Substitutions in a nanobody against a bacterial cupin domain protein

The nanobody covers a patch of strands and loops on its target, a bacterial cupin domain protein. The strands offer threonine, histidine, valine and tyrosine side chains, along with backbone available for hydrogen bonding, while the loops contribute glycines, aspartates, an arginine and a phenylalanine. The structures and binding effects described here are computed predictions, plausible but unmeasured.

Target sequence: MIIDFNQIEEVRIDGFKGGRGELLTRNFVDACNKIMYSILKPGASSGFHTHVCNSEIIYIVSGIATFHYDDHVETATAGQVHYCPMGHSHYMENDTTENLVYFAVVPEHH

Starting nanobody sequence: EVQLVESGGGVVQPGGSLRLSCAASGFSISGKFHYWYRQAAGIERELIASINRRGNTLYVDSVKGRFTISRDNSENTMYLQMNSLRAEDTGLYYCASALPDPGRPGYFTLYWGQGTLVTVSS

Computed backbone of the complex, before any changes:
């Protein structure tokens, strides 16, 4: 199966997961995974959240992401991956003046 | 030496208010990331509020609208104003600050206070 994000309608979300500002996202969702191609606008952030029955894998396509992950703060740039395992909490913000473009997967765990 | 010292915890009735302070020494709080965490008995410590380097704030849903994180750069002190307190707000409250690692661009070290106890009892 090939997922072509160019064939998926872009959706605008304000305050993604209780955060701040604008996210533009293209999602493919099945029983096992949420697969996303997204743009987090300048100054925007996701909300702080805990992955209870899933995890999150975020690959940075372009821009600089600041991840606030449990007791760690780290930035990631193009080619780097942020991994939030099940049972952990995080949020991501774009503390820059440029778009943050990323690919993400939220796999479900049983 | 970097230090964070919390104060202002105590016993309060449901619906009451408390203001927690976090006095910083050994660094300037201006332009840094700051956080409040809480830990209830038998539960992992969890983030409840943050303020970023530009002053923008973020809250978890359980405290949104009731708690306010702030900072006073002239006093080198962060605050957590807690209103409409509930029994589930009982726990140890920790402040934290993220300082950049010299020589490791994009990495930060978190510095923690020792915590201040908040008890909300009916």
């Amino acid at each position: 199966m090939i997922i072509d994000f160019n064939q998926i309608e872009e959706v605008r979300i304000d305050g993604f997961k209780g955060g701040r500002g604008e996210l533009l996202t293209r999602n493919f969702v099945d029983a096992c995974n949420k697969i996303m191609y997204s743009i987090l606008k300048p100054g925007a952030s996701s909300g702080f959240h805990t992955h209870v029955c899933n995890s999150e894998i975020i690959y940075i396509v372009s821009g600089i992401a600041t991840f606030h992950y449990d007791d760690h703060v780290e930035t990631a740039t193009a080619g780097q991956v942020h991994y939030c395992p099940m049972g952990h909490s995080h949020y991501m913000e774009n503390d820059t003046t440029e778009n943050l473009v990323y690919f993400a997967v939220v796999p479900e765990h049983h | 030496e970097v230090q964070l010292v919390e104060s202002g915890g105590g016993v309060v009735q449901p619906g009451g208010s408390l203001r927690l302070s976090c006095a910083a020494s050994g660094f300037s709080i201006s332009g840094k990331f700051h956080y409040w965490y809480r830990q209830a008995a038998g539960i992992e410590r969890e983030l409840i509020a943050s303020i970023n380097r530009r002053g923008n704030t973020l809250y978890v849903d359980s405290v949104k609208g009731r708690f306010t994180i702030s900072r006073d750069n002239s006093e080198n002190t962060m605050y957590l104003q807690m209103n409409s307190l509930r029994a589930e707000d009982t726990g140890l409250y920790y402040c934290a600050s993220a300082l950049p690692d010299p020589g490791r661009p994009g990495y930060f070290t978190l510095y923690w206070g020792q915590g201040t106890l908040v008890t909300v009892s009916s």

Residues are numbered sequentially along each chain, without an antibody numbering scheme. The binder's first binding loop, CDR1, sets Phe33 and Tyr35 against target His68. CDR2 reaches target Arg20, Tyr91, Glu93 and Asp95, and CDR3 runs alongside the target from Asp71 to Thr75. Each design below makes substitutions in the working design, the best nanobody so far, beginning with the starting sequence.

With asparagine in place of Gly106, in CDR3, predicted affinity increases greatly. Glycine hydrogen-bonds to target Thr75 through its backbone alone, whereas asparagine keeps the backbone pairing and also bonds through its side chain. That polar group, or a less flexible loop, may explain the gain. Binder Tyr107 also settles against target His72, while some packing on target Val73 and Asp71 is lost. This becomes the working design.

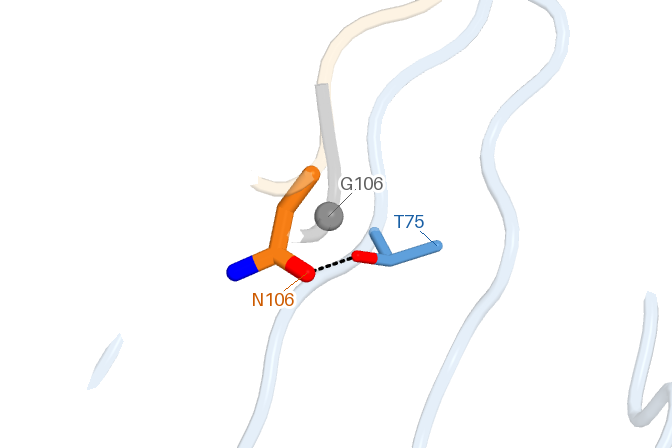
Asparagine (orange) in place of Gly106 (gray), with target Thr75 (blue). In every panel, a dashed line is a polar contact in that particular model; the description keeps to bonds found in a majority of the models.

The next design has glycine in place of Phe33 and alanine in place of Tyr35, and predicted affinity decreases sharply. Both CDR1 rings normally lie against target His68, with Phe33 also covering target Thr66 and Tyr35 supplying a hydrogen bond. Without them the nanobody cannot be placed reliably on the target. The paired change does not separate their contributions, and neither substitution is kept.

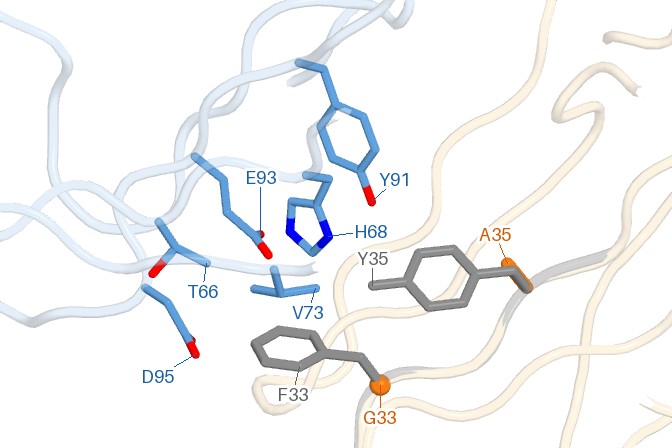
Glycine in place of Phe33 and alanine in place of Tyr35, laid onto the earlier design's pose, with target Thr66, His68 and Val73.

Threonine in place of Phe33, on its own, brings a large decrease in predicted affinity. Where the ring spans target Thr66 and His68, the short threonine only grazes the histidine. Binder Asn106 gains packing on target Thr75, but binder Leu58 loses it on target Gly19. The patch seems to need a broader side chain, and Phe33 stays.

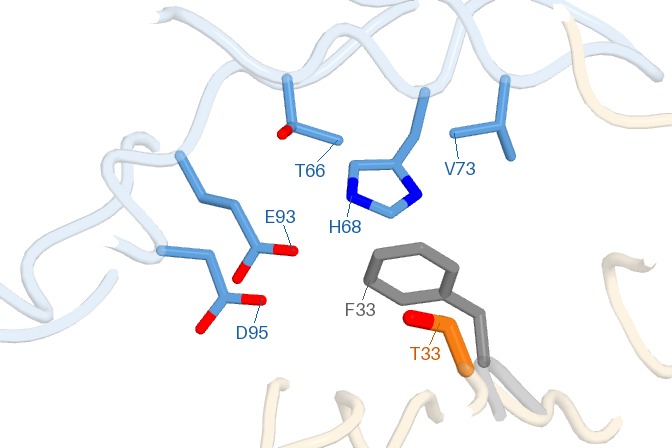
Threonine in place of Phe33, with target Thr66, His68 and Val73.

When CDR3 carries tryptophan in place of Phe108, predicted affinity increases. Either residue pairs its backbone with target Val73 and rests against that valine, but the larger indole ring also reaches target Thr75. Covering more of this strand probably accounts for the improvement, and Trp108 joins Asn106 in the working design.

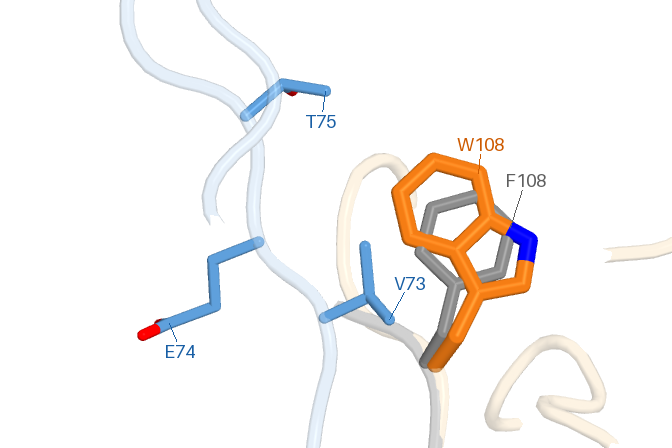
Tryptophan in place of Phe108, with target Val73, Glu74 and Thr75.

Serine in place of Thr109, the next CDR3 residue, leaves predicted affinity about the same. Both make only glancing contact with target Asp71 and His72, so the methyl group that distinguishes them appears to do little at the interface. The working design keeps threonine.

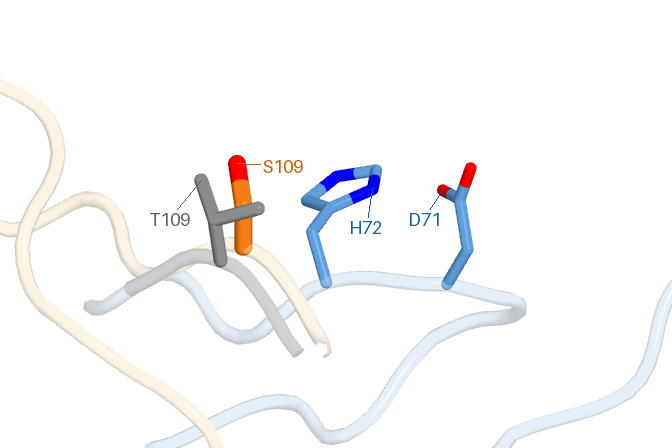
Serine in place of Thr109, with target Asp71 and His72.

With histidine in place of Asn106, predicted affinity is essentially unchanged. Histidine preserves both the backbone pairing and the side-chain hydrogen bond with target Thr75, which suggests that polar residues of different shapes can serve here. Asn106 is retained.

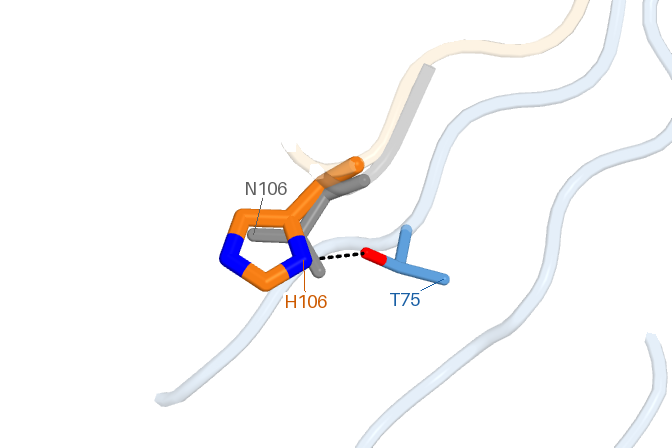
Histidine in place of Asn106, with target Thr75.

Tyrosine in place of Ala98, near the start of CDR3, decreases predicted affinity greatly. The alanine just brushes target Val73, and with tyrosine no dependable binding arrangement emerges. A likely reading is that the ring has no room, since light contact need not mean empty space. Ala98 stays.

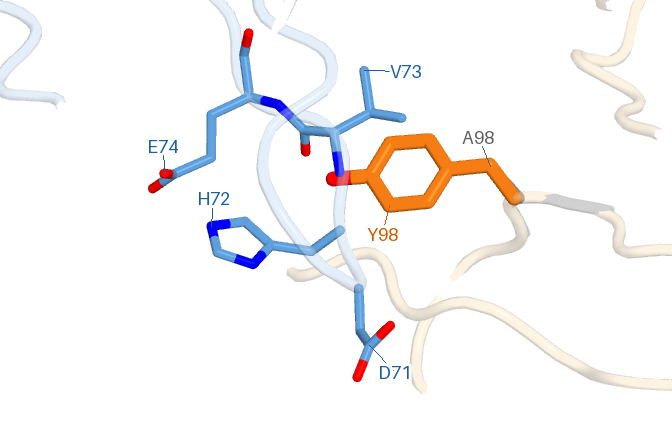
Tyrosine in place of Ala98, laid onto the earlier design's pose, with target Asp71, His72, Val73 and Glu74.

For leucine in place of Phe33, predicted affinity decreases steeply. In the working design the phenylalanine covers target Thr66, His68 and Val73, while the leucine complex is too uncertain for its contacts to be read. Hydrophobicity alone seems insufficient where a flat ring can lie across the strands, and the substitution is dropped.

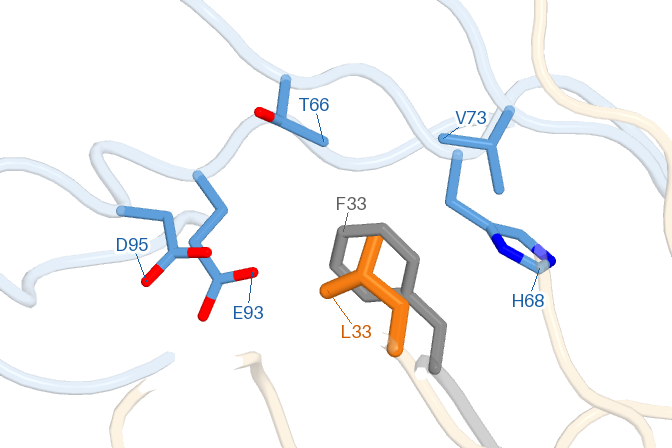
Leucine in place of Phe33, with target Thr66, His68 and Val73.

In CDR2, phenylalanine in place of Leu58 produces a large decrease in predicted affinity. Leucine sits against target Gly19 and Tyr91, and the ring keeps these contacts while adding target Gly47 and Phe48. Elsewhere, binder Tyr107 gains a hydrogen bond to target His72, and binder Asn56 loses its packing on target Arg20. These contacts do not readily explain so large a loss, though the ring may fit awkwardly. Leu58 remains.

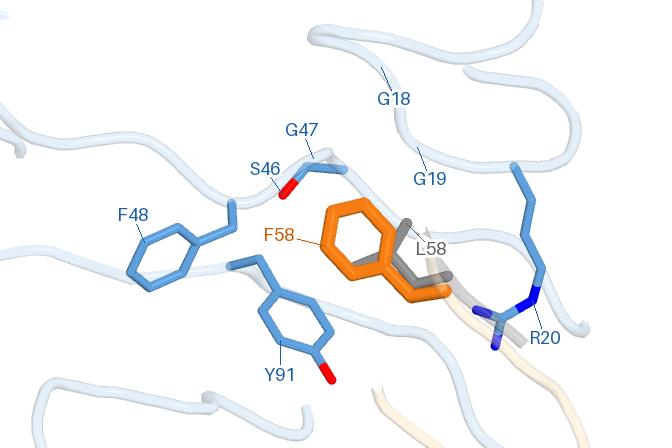
Phenylalanine in place of Leu58, with target Gly19, Gly47, Phe48 and Tyr91.

With glutamine in place of Thr57, also in CDR2, predicted affinity holds roughly steady. This position hydrogen-bonds to target Arg20 through its backbone both before and after, which is probably why the side chain matters little. The working design is unaltered.

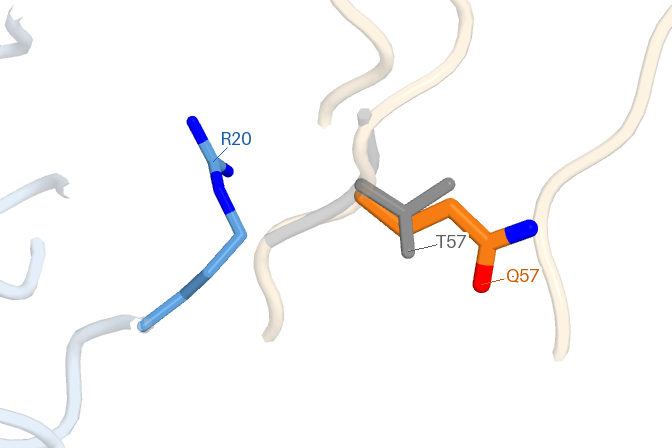
Glutamine in place of Thr57, with target Arg20.

Another design combines proline in place of Leu58 with isoleucine in place of Leu110, and its predicted affinity decreases greatly. Beforehand, Leu58 contacts target Gly19 and Tyr91, while Leu110 in CDR3 pairs its backbone with target Asp71 and leans on target Asp71 and His72. Afterwards the binder's position is uncertain. Both new residues constrain the backbone more than leucine does, so either could contribute, and neither is kept.

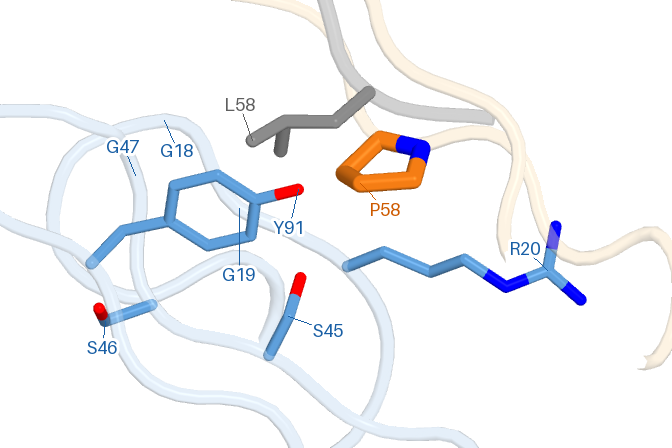
Proline in place of Leu58, with target Gly19, Gly47 and Tyr91.

With asparagine in place of Gly31 and leucine in place of Asn56, predicted affinity increases. Position 31 in CDR1 has no consistent target contact in either form. In CDR2, leucine maintains the packing on target Arg20 and extends it to target Gly43, as might suit a nonpolar side chain beside arginine's hydrocarbon stem. The contacts point toward Leu56, but neither substitution is tested alone. Both enter the working design.

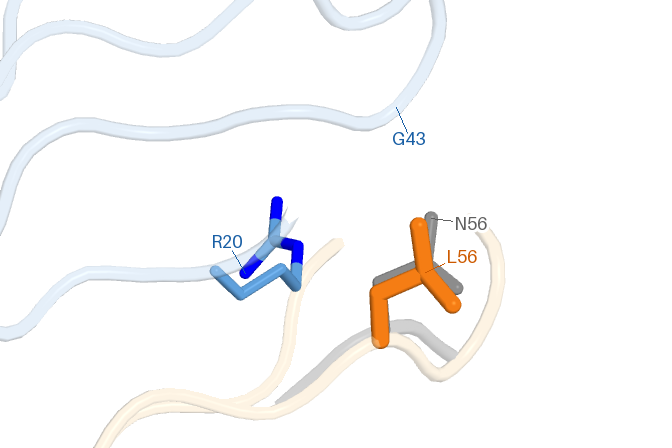
Leucine in place of Asn56, with target Arg20 and Gly43.

Threonine in place of Tyr35, together with methionine in place of Leu58, decreases predicted affinity sharply. Threonine gives up the tyrosine's hydrogen bond and packing with target His68. Methionine stays on target Tyr91 but trades target Gly19 and Gly47 for Phe48, and framework Leu47 of the binder loses contact with that tyrosine. With separate regions disturbed, the loss cannot be assigned to either substitution, and both are set aside.

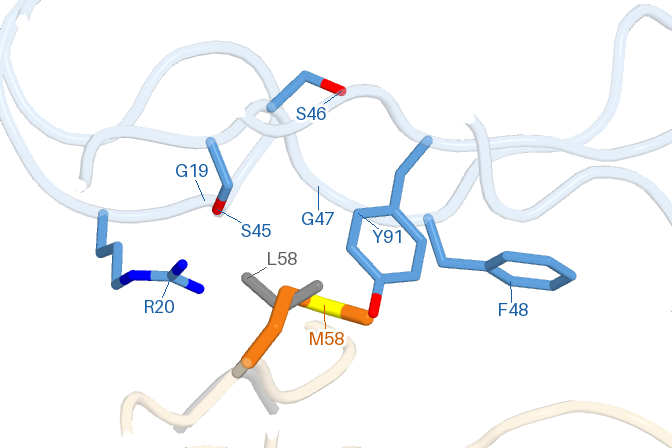
Methionine in place of Leu58, with target Gly19, Gly47, Phe48 and Tyr91.

Pairing tyrosine in place of Leu56 with tyrosine in place of Trp108 gives a large decrease in predicted affinity. Tyr56 holds target Arg20 but loses Gly43, and Tyr108 holds target Val73 but loses Thr75. Hydrogen bonds involving backbone also disappear between binder Arg54, Thr57 and Leu110 and target Asp95, Arg20 and Asp71, respectively. The whole interface may sit less snugly, through either change or both. Leu56 and Trp108 stay.

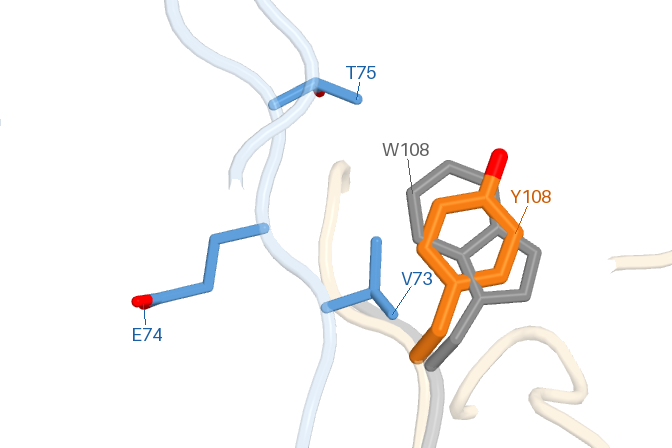
Tyrosine in place of Trp108, with target Val73, Glu74 and Thr75.

When proline in place of Leu58 is the only substitution, predicted affinity decreases greatly. Leucine's packing on target Gly19, Gly47 and Tyr91 gives way to a complex that cannot be modelled with confidence. Proline is therefore damaging even with Leu110 intact, perhaps because it is shorter and distorts the backbone. It is not carried forward.

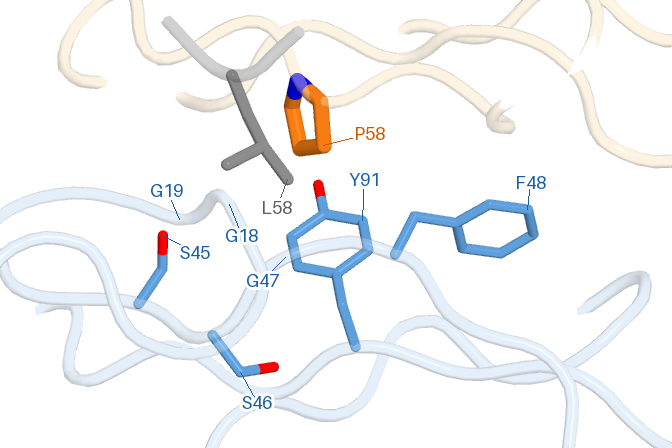
Proline in place of Leu58, with target Gly19, Gly47, Phe48 and Tyr91.

A design with phenylalanine in place of Leu58 and aspartate in place of Asn106 shows a decrease in predicted affinity. The ring keeps target Gly19 and Gly47 but exchanges target Tyr91 for Phe48, while aspartate preserves the hydrogen bonding to target Thr75. Phenylalanine is the likelier cause, given its earlier result. The loss is milder this time, but the working design has changed in between, so aspartate cannot be credited. Neither substitution is adopted.

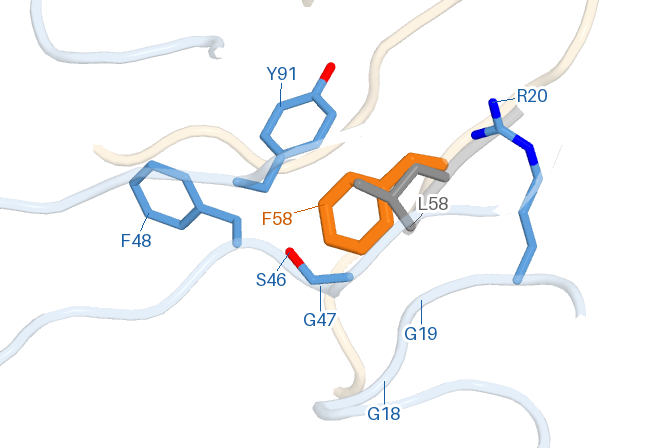
Phenylalanine in place of Leu58, with target Gly19, Gly47, Phe48 and Tyr91.

Tyrosine in place of Phe33 makes no appreciable difference to predicted affinity. The ring still covers target Thr66, His68 and Val73, and now also touches and hydrogen-bonds to target Asp95. That bond may only repay the cost of removing water from the polar groups. Phe33 is kept.

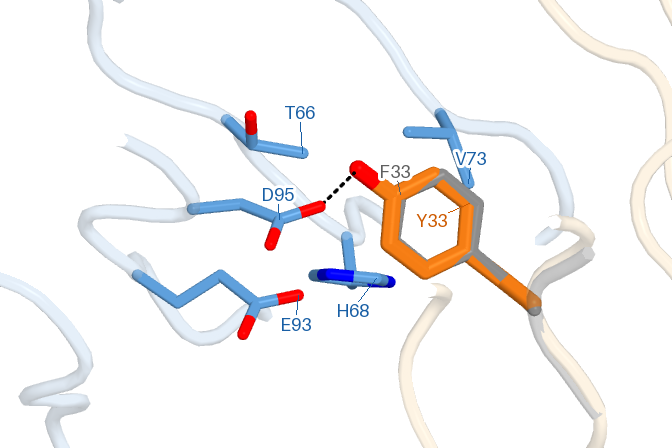
Tyrosine in place of Phe33, with target Thr66, His68, Val73 and Asp95.

The best design of the series carries asparagine in place of Gly31, leucine in place of Asn56, asparagine in place of Gly106 and tryptophan in place of Phe108. Its predicted affinity is far higher than that of the starting nanobody, and its interface is modelled with confidence.

Its sequence: EVQLVESGGGVVQPGGSLRLSCAASGFSISNKFHYWYRQAAGIERELIASINRRGLTLYVDSVKGRFTISRDNSENTMYLQMNSLRAEDTGLYYCASALPDPGRPNYWTLYWGQGTLVTVSS

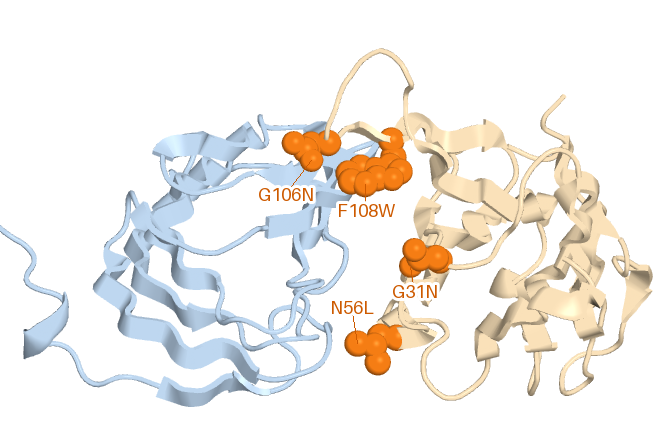
The whole final complex, with the target pale blue, the binder pale orange and the side chains that differ from the start as orange spheres.

Against this target, the predictions favor an aromatic ring, phenylalanine or tyrosine, at binder position 33 to cover target Thr66, His68 and Val73, with binder Tyr35 bonding to the histidine. They favor a CDR3 whose backbone at positions 106, 108 and 110 pairs with target Thr75, Val73 and Asp71, supported by a hydrogen-bonding side chain such as asparagine or histidine at 106 and tryptophan at 108.

In CDR2 they favor leucine at 58, against target Gly19, Gly47 and Tyr91, and probably leucine at 56, whose gain is seen only alongside binder Asn31. Binder Ser50 and Asn52 hydrogen-bond to target Tyr91 and Glu93, and binder Arg53 and Arg54 form salt bridges with target Asp95, though none of these is varied. Binder positions 57 and 109 tolerate the polar alternatives tried. The predictions argue against removing the ring at 33, putting a bulky residue at 98, or placing proline or phenylalanine at 58, where fit appears to matter more than added contact.